The target is an acyl carrier protein from Eubacteriales. The site is mostly helical, with a hydrophobic patch bordered by a lysine and several acidic side chains.

Target sequence: MANGNERLSYKDIEDKFKELMVEYAIVTVPPEEINMDEKIENTFVNSILFIKIVVALETEFQFEFEDEDLNADSYTTLHDIVRYVENKIKSKGTL

The binder is a nanobody, which starts as: QVQLQESGGGLVQPGGSLRLSCAASGTTSGLLFVGWYRQAPGKERELVASILDDDETLYAESVEGRFTISRDNVKNTLYLQMNSLKPEDTAMYYCRDLIAGSWGQGTQVTVSS

Folding the sequences together gives this model.
């Protein structure tokens, strides 16, 4: 039930992202303490953790990452992941 | 070069069951992050189910409780057991290896009364 009732904002996506980061034990702090300016390499210390969040985001928001974007090196900060998701959701909604 | 081949699709009545298989070749690490996706006519492709390296499984809400994803890393094969099939499950089903970024060519599932 992704966009049926209202348009998701960046903040809505960011909030869910933080919940998923905690749920999948990517971070050990509460969601409200997650620093979104944190560098990808400090958070995703191996590709296994990154792919876990990818799968979680695909499931939650019902979209798929492009094959070339399945690499943590495509992103600089945690904000960049949320922006990617926002852009993918907006593209899906307008198509 | 990981190559994926789906099989097991077909025509089935509502309430029926099918088991899909996805055979992988060319993998050196086995199937670590793999999933099933589907595309119904006139719709965008959607995630159906995923299985992670630690065997945790994730399901789209529309199939939870009816579909079961599993894998056999001795045979390098991914499975999707589909029970209680509905007409809205009609779609081309694809498997994907998220480490390799590879897709299969798909197998058709048609649920028709």
């Amino acid at each position: 039930m992704a966009n049926g009732n209202e348009r998701l904002s960046y903040k809505d996506i960011e909030d869910k992202f933080k919940e998923l980061m905690v749920e999948y034990a990517i971070v050990t702090v509460p969601p409200e303490e997650i620093n979104m300016d944190e560098k990808i390499e400090n958070t995703f210390v191996n590709s296994i953790l990154f792919i876990k969040i990818v799968v979680a985001l695909e499931t939650e928001f019902q979209f798929e990452f492009e094959d070339e974007d399945l690499n943590a090196d495509s992103y600089t900060t945690l904000h960049d992941i949320v922006r990617y998701v926002e852009n993918k959701i907006k593209s899906k909604g307008t198509l | 070069q990981v190559q994926l081949q789906e099989s097991g699709g077909g025509l089935v009545q509502p309430g029926g069951s099918l088991r899909l298989s996805c055979a992988a070749s060319g993998t050196t690490s086995g199937l670590l992050f793999v999933g099933w996706y589907r595309q119904a006519p006139g719709k965008e492709r959607e995630l159906v189910a995923s299985i992670l390296d630690d065997d945790e499984t994730l399901y789209a809400e529309s199939v939870e409780g009816r579909f079961t994803i599993s894998r056999d890393n001795v045979k390098n094969t991914l499975y999707l057991q589909m029970n209680s099939l509905k007409p809205e499950d009609t779609a081309m089903y694809y498997c994907r290896d998220l480490i390799a970024g590879s897709w299969g060519q798909g197998t058709q599932v048609t649920v028709s009364s």

Numbering runs sequentially along each chain and follows no antibody scheme. All structures and effects on binding here are computed, so they are plausible estimates rather than measurements.

## Candidate 1: S50E and L58D

Two acids enter CDR2, where S50 grazes target V55 and L58 rests against target Y24 and V55. Predicted binding is weaker than for the starting design, and no reliable pose emerges. Placing negative charges against a hydrophobic surface is probably costly, because they must shed water.

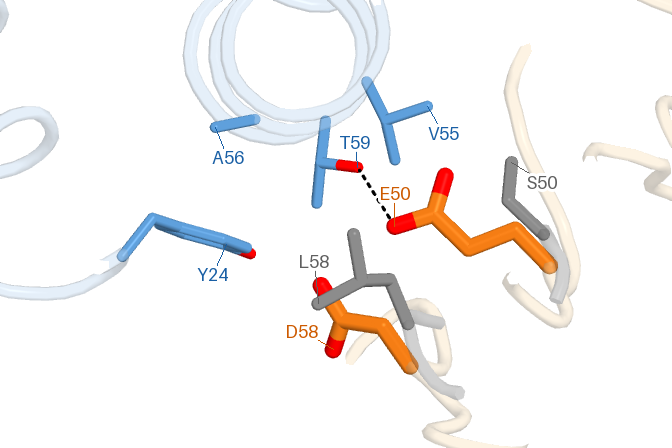
L58D and S50E near target Y24, V55, A56 and T59, with old side chains gray, new ones orange and target residues blue. Only one of the repeated predictions is pictured each time, with dashes for its possible hydrogen bonds; the text goes by what most predictions agree on, which may be fewer bonds.

## Candidate 2: S50G and Y59H

In CDR2, S50 and Y59 only brush target V55 and T59, respectively. The candidate comes out behind in the prediction and cannot be placed with confidence. Such faint contacts explain little, though glycine may loosen the binder's backbone.

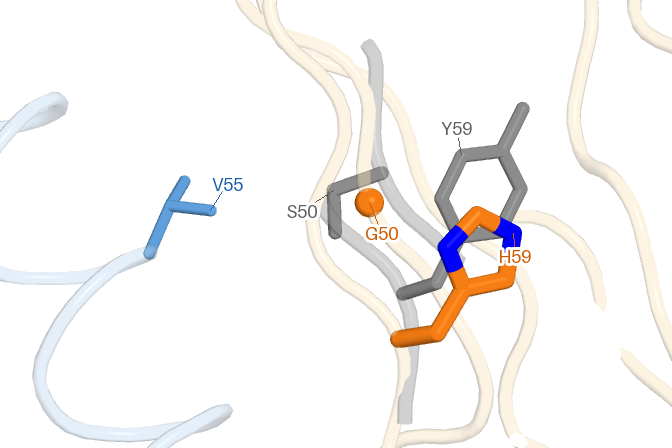
Y59H and S50G with target V55.

## Candidate 3: G101R

CDR3's G101, which has no side chain, sits just within reach of target D67 and L70. With arginine there, predicted binding is stronger, and this becomes the running best. R101 lies against target D67, where its length and positive charge plausibly suit the acidic surroundings. Among other shifts, binder D53 gains a salt bridge to target K52.

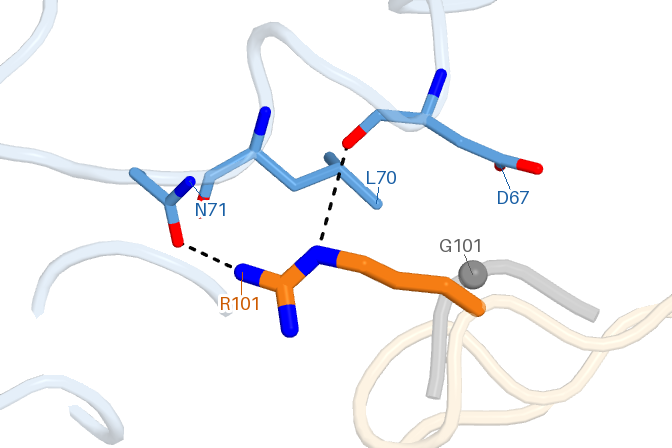
G101R with target D67, L70 and N71.

## Candidate 4: S50P and R101F

Proline replaces binder S50, at the fringe of target V55 and T59, and phenylalanine replaces the arginine lying on target D67. The pair underperforms badly in silico, with no dependable pose. Proline may distort the strand, and an uncharged ring cannot complement an aspartate; either could be responsible.

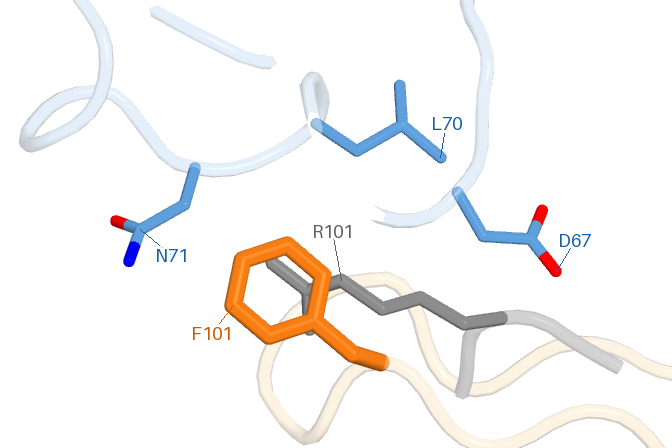
R101F with target D67, L70 and N71.

## Candidate 5: F33E and I99F

CDR1's F33 covers target I48, I51, K52 and V55, while CDR3's I99 leans on target I51. Predicted binding is far weaker, and the binder's placement is uncertain. Glutamate is likely a poor match for this mostly nonpolar patch, although the bulkier ring at 99 may also interfere.

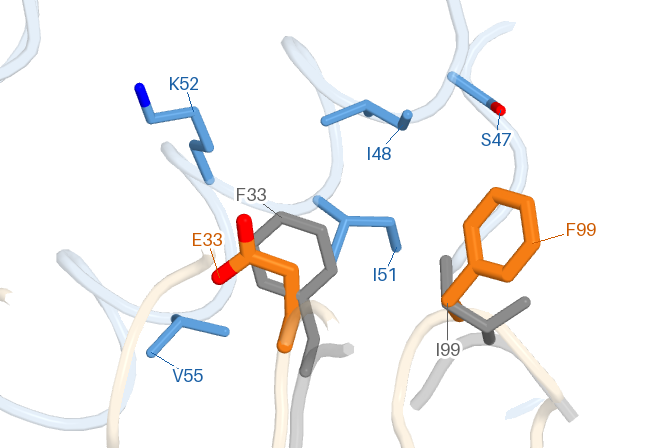
F33E and I99F with target S47, I48, I51, K52 and V55.

## Candidate 6: F33I and L98W

Binder F33, on that same patch, becomes a smaller hydrophobic residue, while CDR3's L98, touching target I51 and L70, becomes a larger one. This candidate comes out far ahead in the prediction, and both mutations are kept.

I33 contacts target I51 and K52. W98 lies across target I51, V55 and E58 and hydrogen bonds to E58, while binder R96 loses its bonds to target E58 and the F65 backbone. A ring with a polar group may suit this boundary between nonpolar and acidic surface, but the gain belongs to the pair.

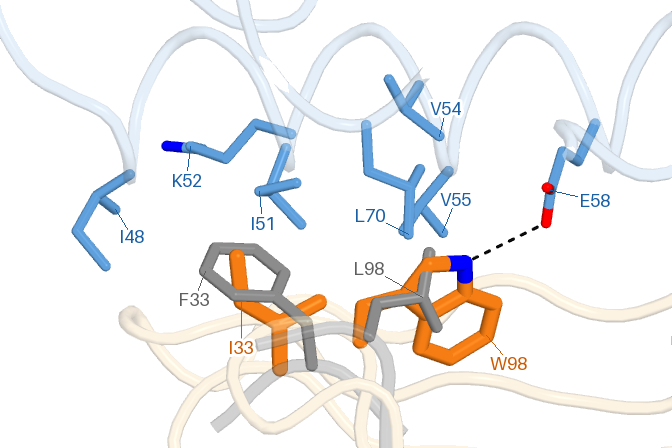
L98W and F33I with target I48, I51, K52, V55, E58 and L70.

## Candidate 7: W98Y and I99L

These mutations change CDR3 neighbors: W98, on target I51, V55 and E58, and I99, on target I48 and I51. The result outperforms the running best in silico and takes its place.

Y98 keeps the tryptophan's contacts, including the hydrogen bond, and adds target V54 and L70. L99 meets target S47 and I51. Binder R96 recovers its salt bridge to target E58 and its hydrogen bond to the F65 backbone, suggesting that the slimmer ring leaves it room. I99L may contribute too.

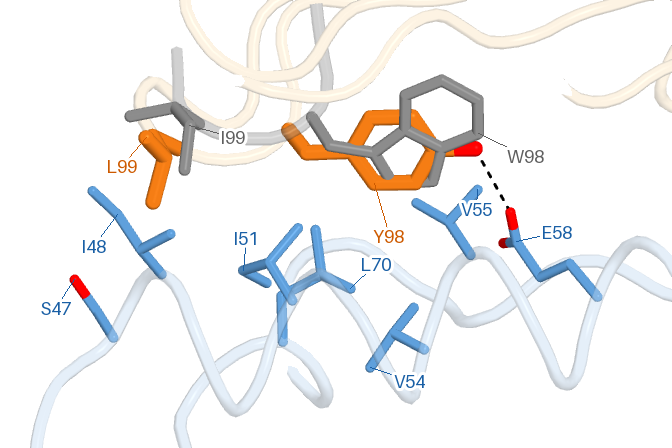
W98Y and I99L with target S47, I48, I51, V54, V55, E58 and L70.

## Candidate 8: R96I and Y98R

Binder R96 pairs with target E58 and D67 and bonds to the F65 backbone; binder Y98 spans the hydrophobic patch and target E58. Replacing both makes predicted binding much weaker. R98 forms a salt bridge with target E58, but I96 finds no lasting partner. An arginine two positions along apparently cannot do the work of both original residues.

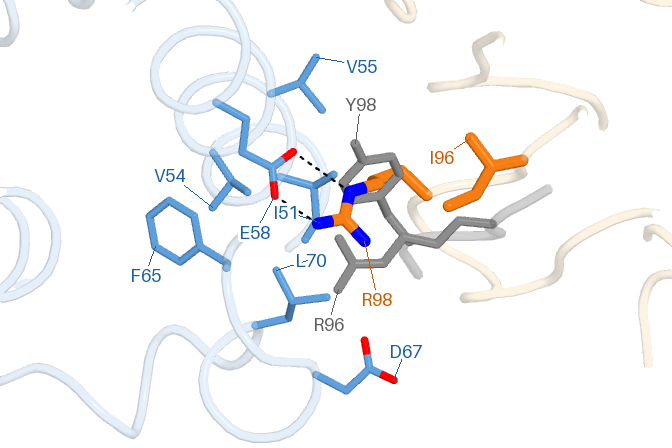
Y98R and R96I with target I51, V54, V55, E58, F65, D67 and L70.

## Candidate 9: D54E and R96W

CDR2's D54, salt-bridged to target K52, grows by one carbon, and tryptophan replaces binder R96, the partner of target E58 and D67. The candidate falls far behind in the prediction, without a convincing pose. A bulky neutral ring probably fits poorly between two acids, though the longer residue at 54 may share the blame.

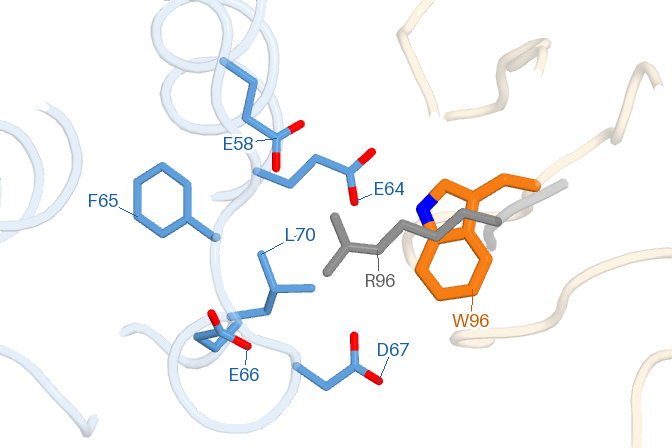
R96W with target E58, E64, F65, E66, D67 and L70.

## Candidate 10: S50G and Y59N

Binder S50 and Y59 make only glancing contact with target V55 and T59. The candidate underperforms in silico. The new residues remain just as peripheral, and binder L99 slips off target S47. The contacts offer no clear cause; added flexibility from glycine is again a possibility.

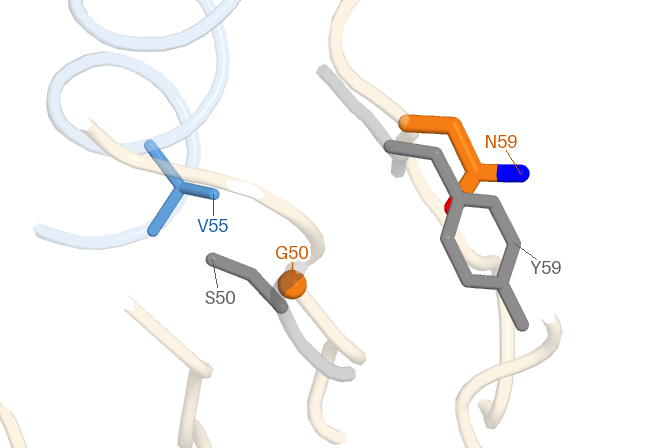
Y59N and S50G with target V55.

## Candidate 11: Y59K

Binder Y59, which skims target T59, now changes alone. Predicted binding is essentially unchanged, and the running best keeps its tyrosine. Lysine makes the same faint contact, so this side chain seems to matter little. That hints that S50G is the costlier mutation in candidates 2 and 10.

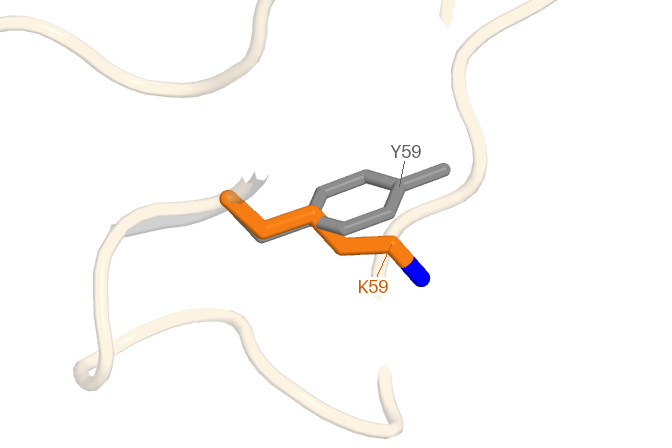
Y59K, with no target residue near enough to draw.

## Candidate 12: Y98I and R101T

Binder Y98 touches target I51, V54, V55, E58 and L70. Binder R101 now lies along target D67 and L70, hydrogen bonding to the latter's backbone. This pair comes out far behind in the prediction. I98 reaches only target I51 and V55, and T101 only target L70. Both replacements are probably too short to span the site, and isoleucine has no polar tip.

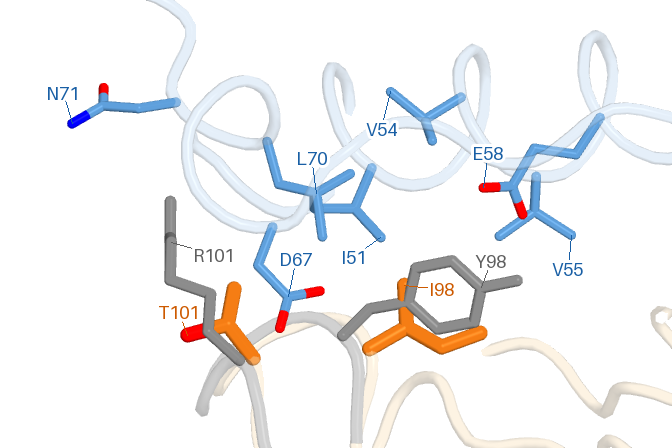
Y98I and R101T with target I51, V54, V55, E58, D67 and L70.

## Candidate 13: Y98S

Serine keeps a hydroxyl but drops the ring that binder Y98 lays between target I51, V54, V55, E58 and L70. Predicted binding is far weaker. S98 hardly reaches the hydrophobic patch, and both it and binder R96 lack their bonds to target E58. This single mutation isolates position 98, where the ring likely both fills space and positions the hydroxyl.

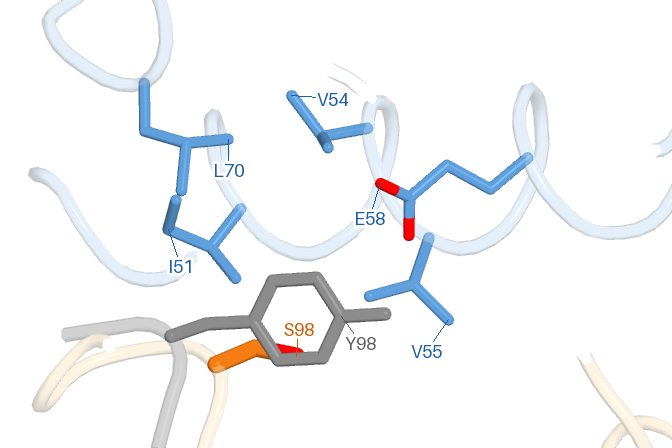
Y98S with target I51, V54, V55, E58 and L70.

## Candidate 14: I33F and R101L

Binder I33, on target I48 and I51, reverts to phenylalanine, while leucine replaces R101 beside target D67 and L70. In silico, the candidate underperforms by a wide margin. F33 adds contact with target K52. L101 keeps both neighbors but loses the charge and the hydrogen bond to the target backbone, which suggests that packing alone is insufficient there. I33F may add to the loss.

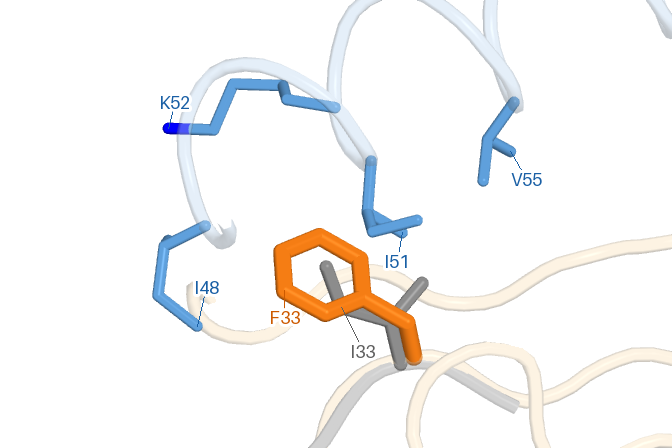
I33F with target I48, I51, K52 and V55.

## Candidate 15: I33F and Y98W

Larger residues return in place of binder I33, on target I48 and I51, and binder Y98, on the patch beside target E58. Predicted binding is weaker. F33 again reaches target K52, and W98 keeps the hydrogen bond to target E58 but misses V54. Binder D53 and L99 lose touch with target I48 and S47, respectively, so the extra bulk may disturb the fit.

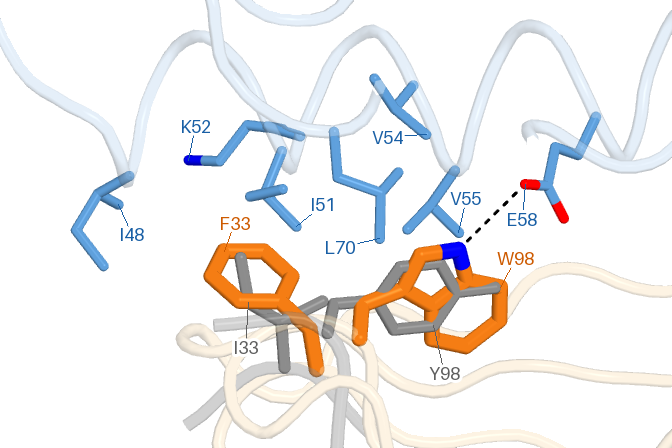
Y98W and I33F with target I48, I51, K52, V54, V55, E58 and L70.

## Candidate 16: D54E and E56F

In CDR2, D54 pairs with target K52, while E56 rests on target Y24, near the like charge of target E23. The prediction puts this candidate far behind. F56 removes that repulsion and contacts target Y24 and A25, but E54 holds no stable contact. The salt bridge seems to depend on length as well as charge, though a cost from E56F cannot be excluded.

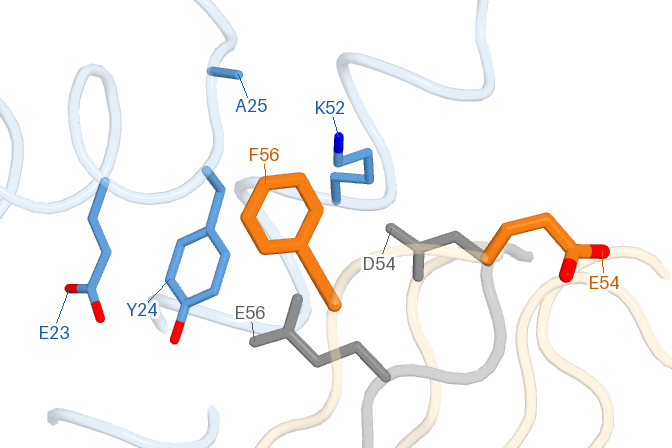
E56F and D54E with target E23, Y24, A25 and K52.

## Candidate 17: I33M and D54L

Methionine replaces binder I33 against target I48 and I51, and leucine replaces binder D54 opposite target K52. Predicted binding is much weaker. M33 keeps the same partners, whereas L54 scarcely meets the lysine, which now pairs with binder E56. Binder Y98 also lets go of target V54 and E58. Losing the aspartate is a plausible cause, but the flexible methionine could also shift the interface.

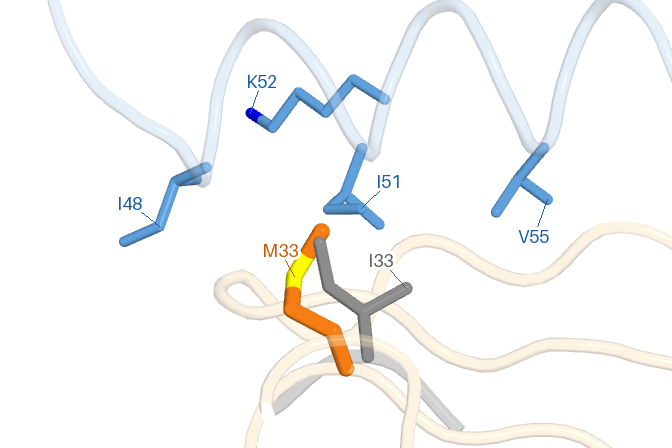
I33M with target I48, I51, K52 and V55.

## Candidate 18: Y59P and Y98V

Two binder tyrosines change: Y59, at the edge of target T59, and Y98, on the hydrophobic patch and target E58. The candidate underperforms heavily in silico. P59 stays peripheral, V98 retains only target I51 and V55, and binder D54 loses its salt bridge to target K52. A small residue at 98 again appears inadequate, and proline may strain the backbone as well.

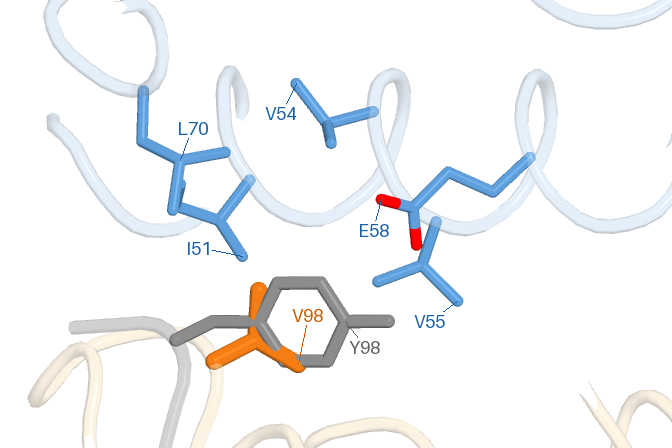
Y98V with target I51, V54, V55, E58 and L70.

## The best design and what the predictions favor

Candidate 7 is the best overall, and its predicted binding is far stronger than the starting design's, with a confidently modelled interface. Relative to the start, it carries F33I, L98Y, I99L and G101R.

Final sequence: QVQLQESGGGLVQPGGSLRLSCAASGTTSGLLIVGWYRQAPGKERELVASILDDDETLYAESVEGRFTISRDNVKNTLYLQMNSLKPEDTAMYYCRDYLARSWGQGTQVTVSS

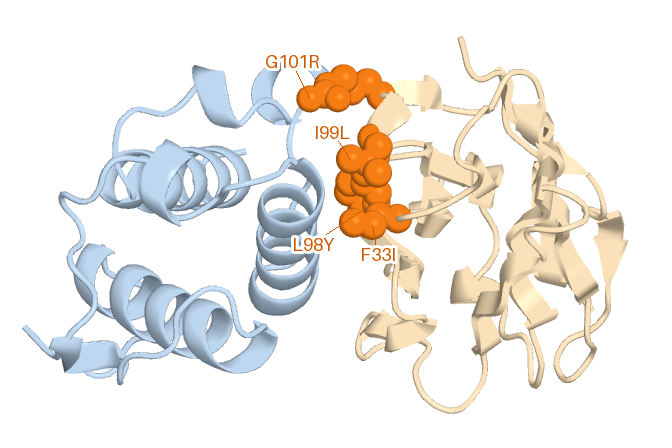
The final complex, with the target pale blue, the binder pale orange and side chains that differ from the start as orange spheres.

The predictions favor a hydrophobic center flanked by matching charges. At binder position 98, they prefer an aromatic ring that donates a hydrogen bond, with tyrosine covering target I51, V54, V55 and L70 while bonding to E58. Medium-sized aliphatic residues at binder 33 and 99 extend that cover, although neither is tested alone, and binder L52 and L58 sit against target V55.

On the acidic side, the predictions favor arginine at binder 96, for target E58, D67 and the F65 backbone, and at binder 101, for target D67 and the L70 backbone. Framework residues Y37, R45 and W103, never varied, add polar contacts to target E58, E64 and D67, respectively. Across the patch, binder D53 and D54 pair with target K52.

Binder position 59 tolerates lysine. The changes to avoid, judging mostly from paired mutations, are small side chains at 98, loss of either arginine, replacement of D54 even by glutamate, glycine or proline at 50, and acids facing the target's hydrophobic patch.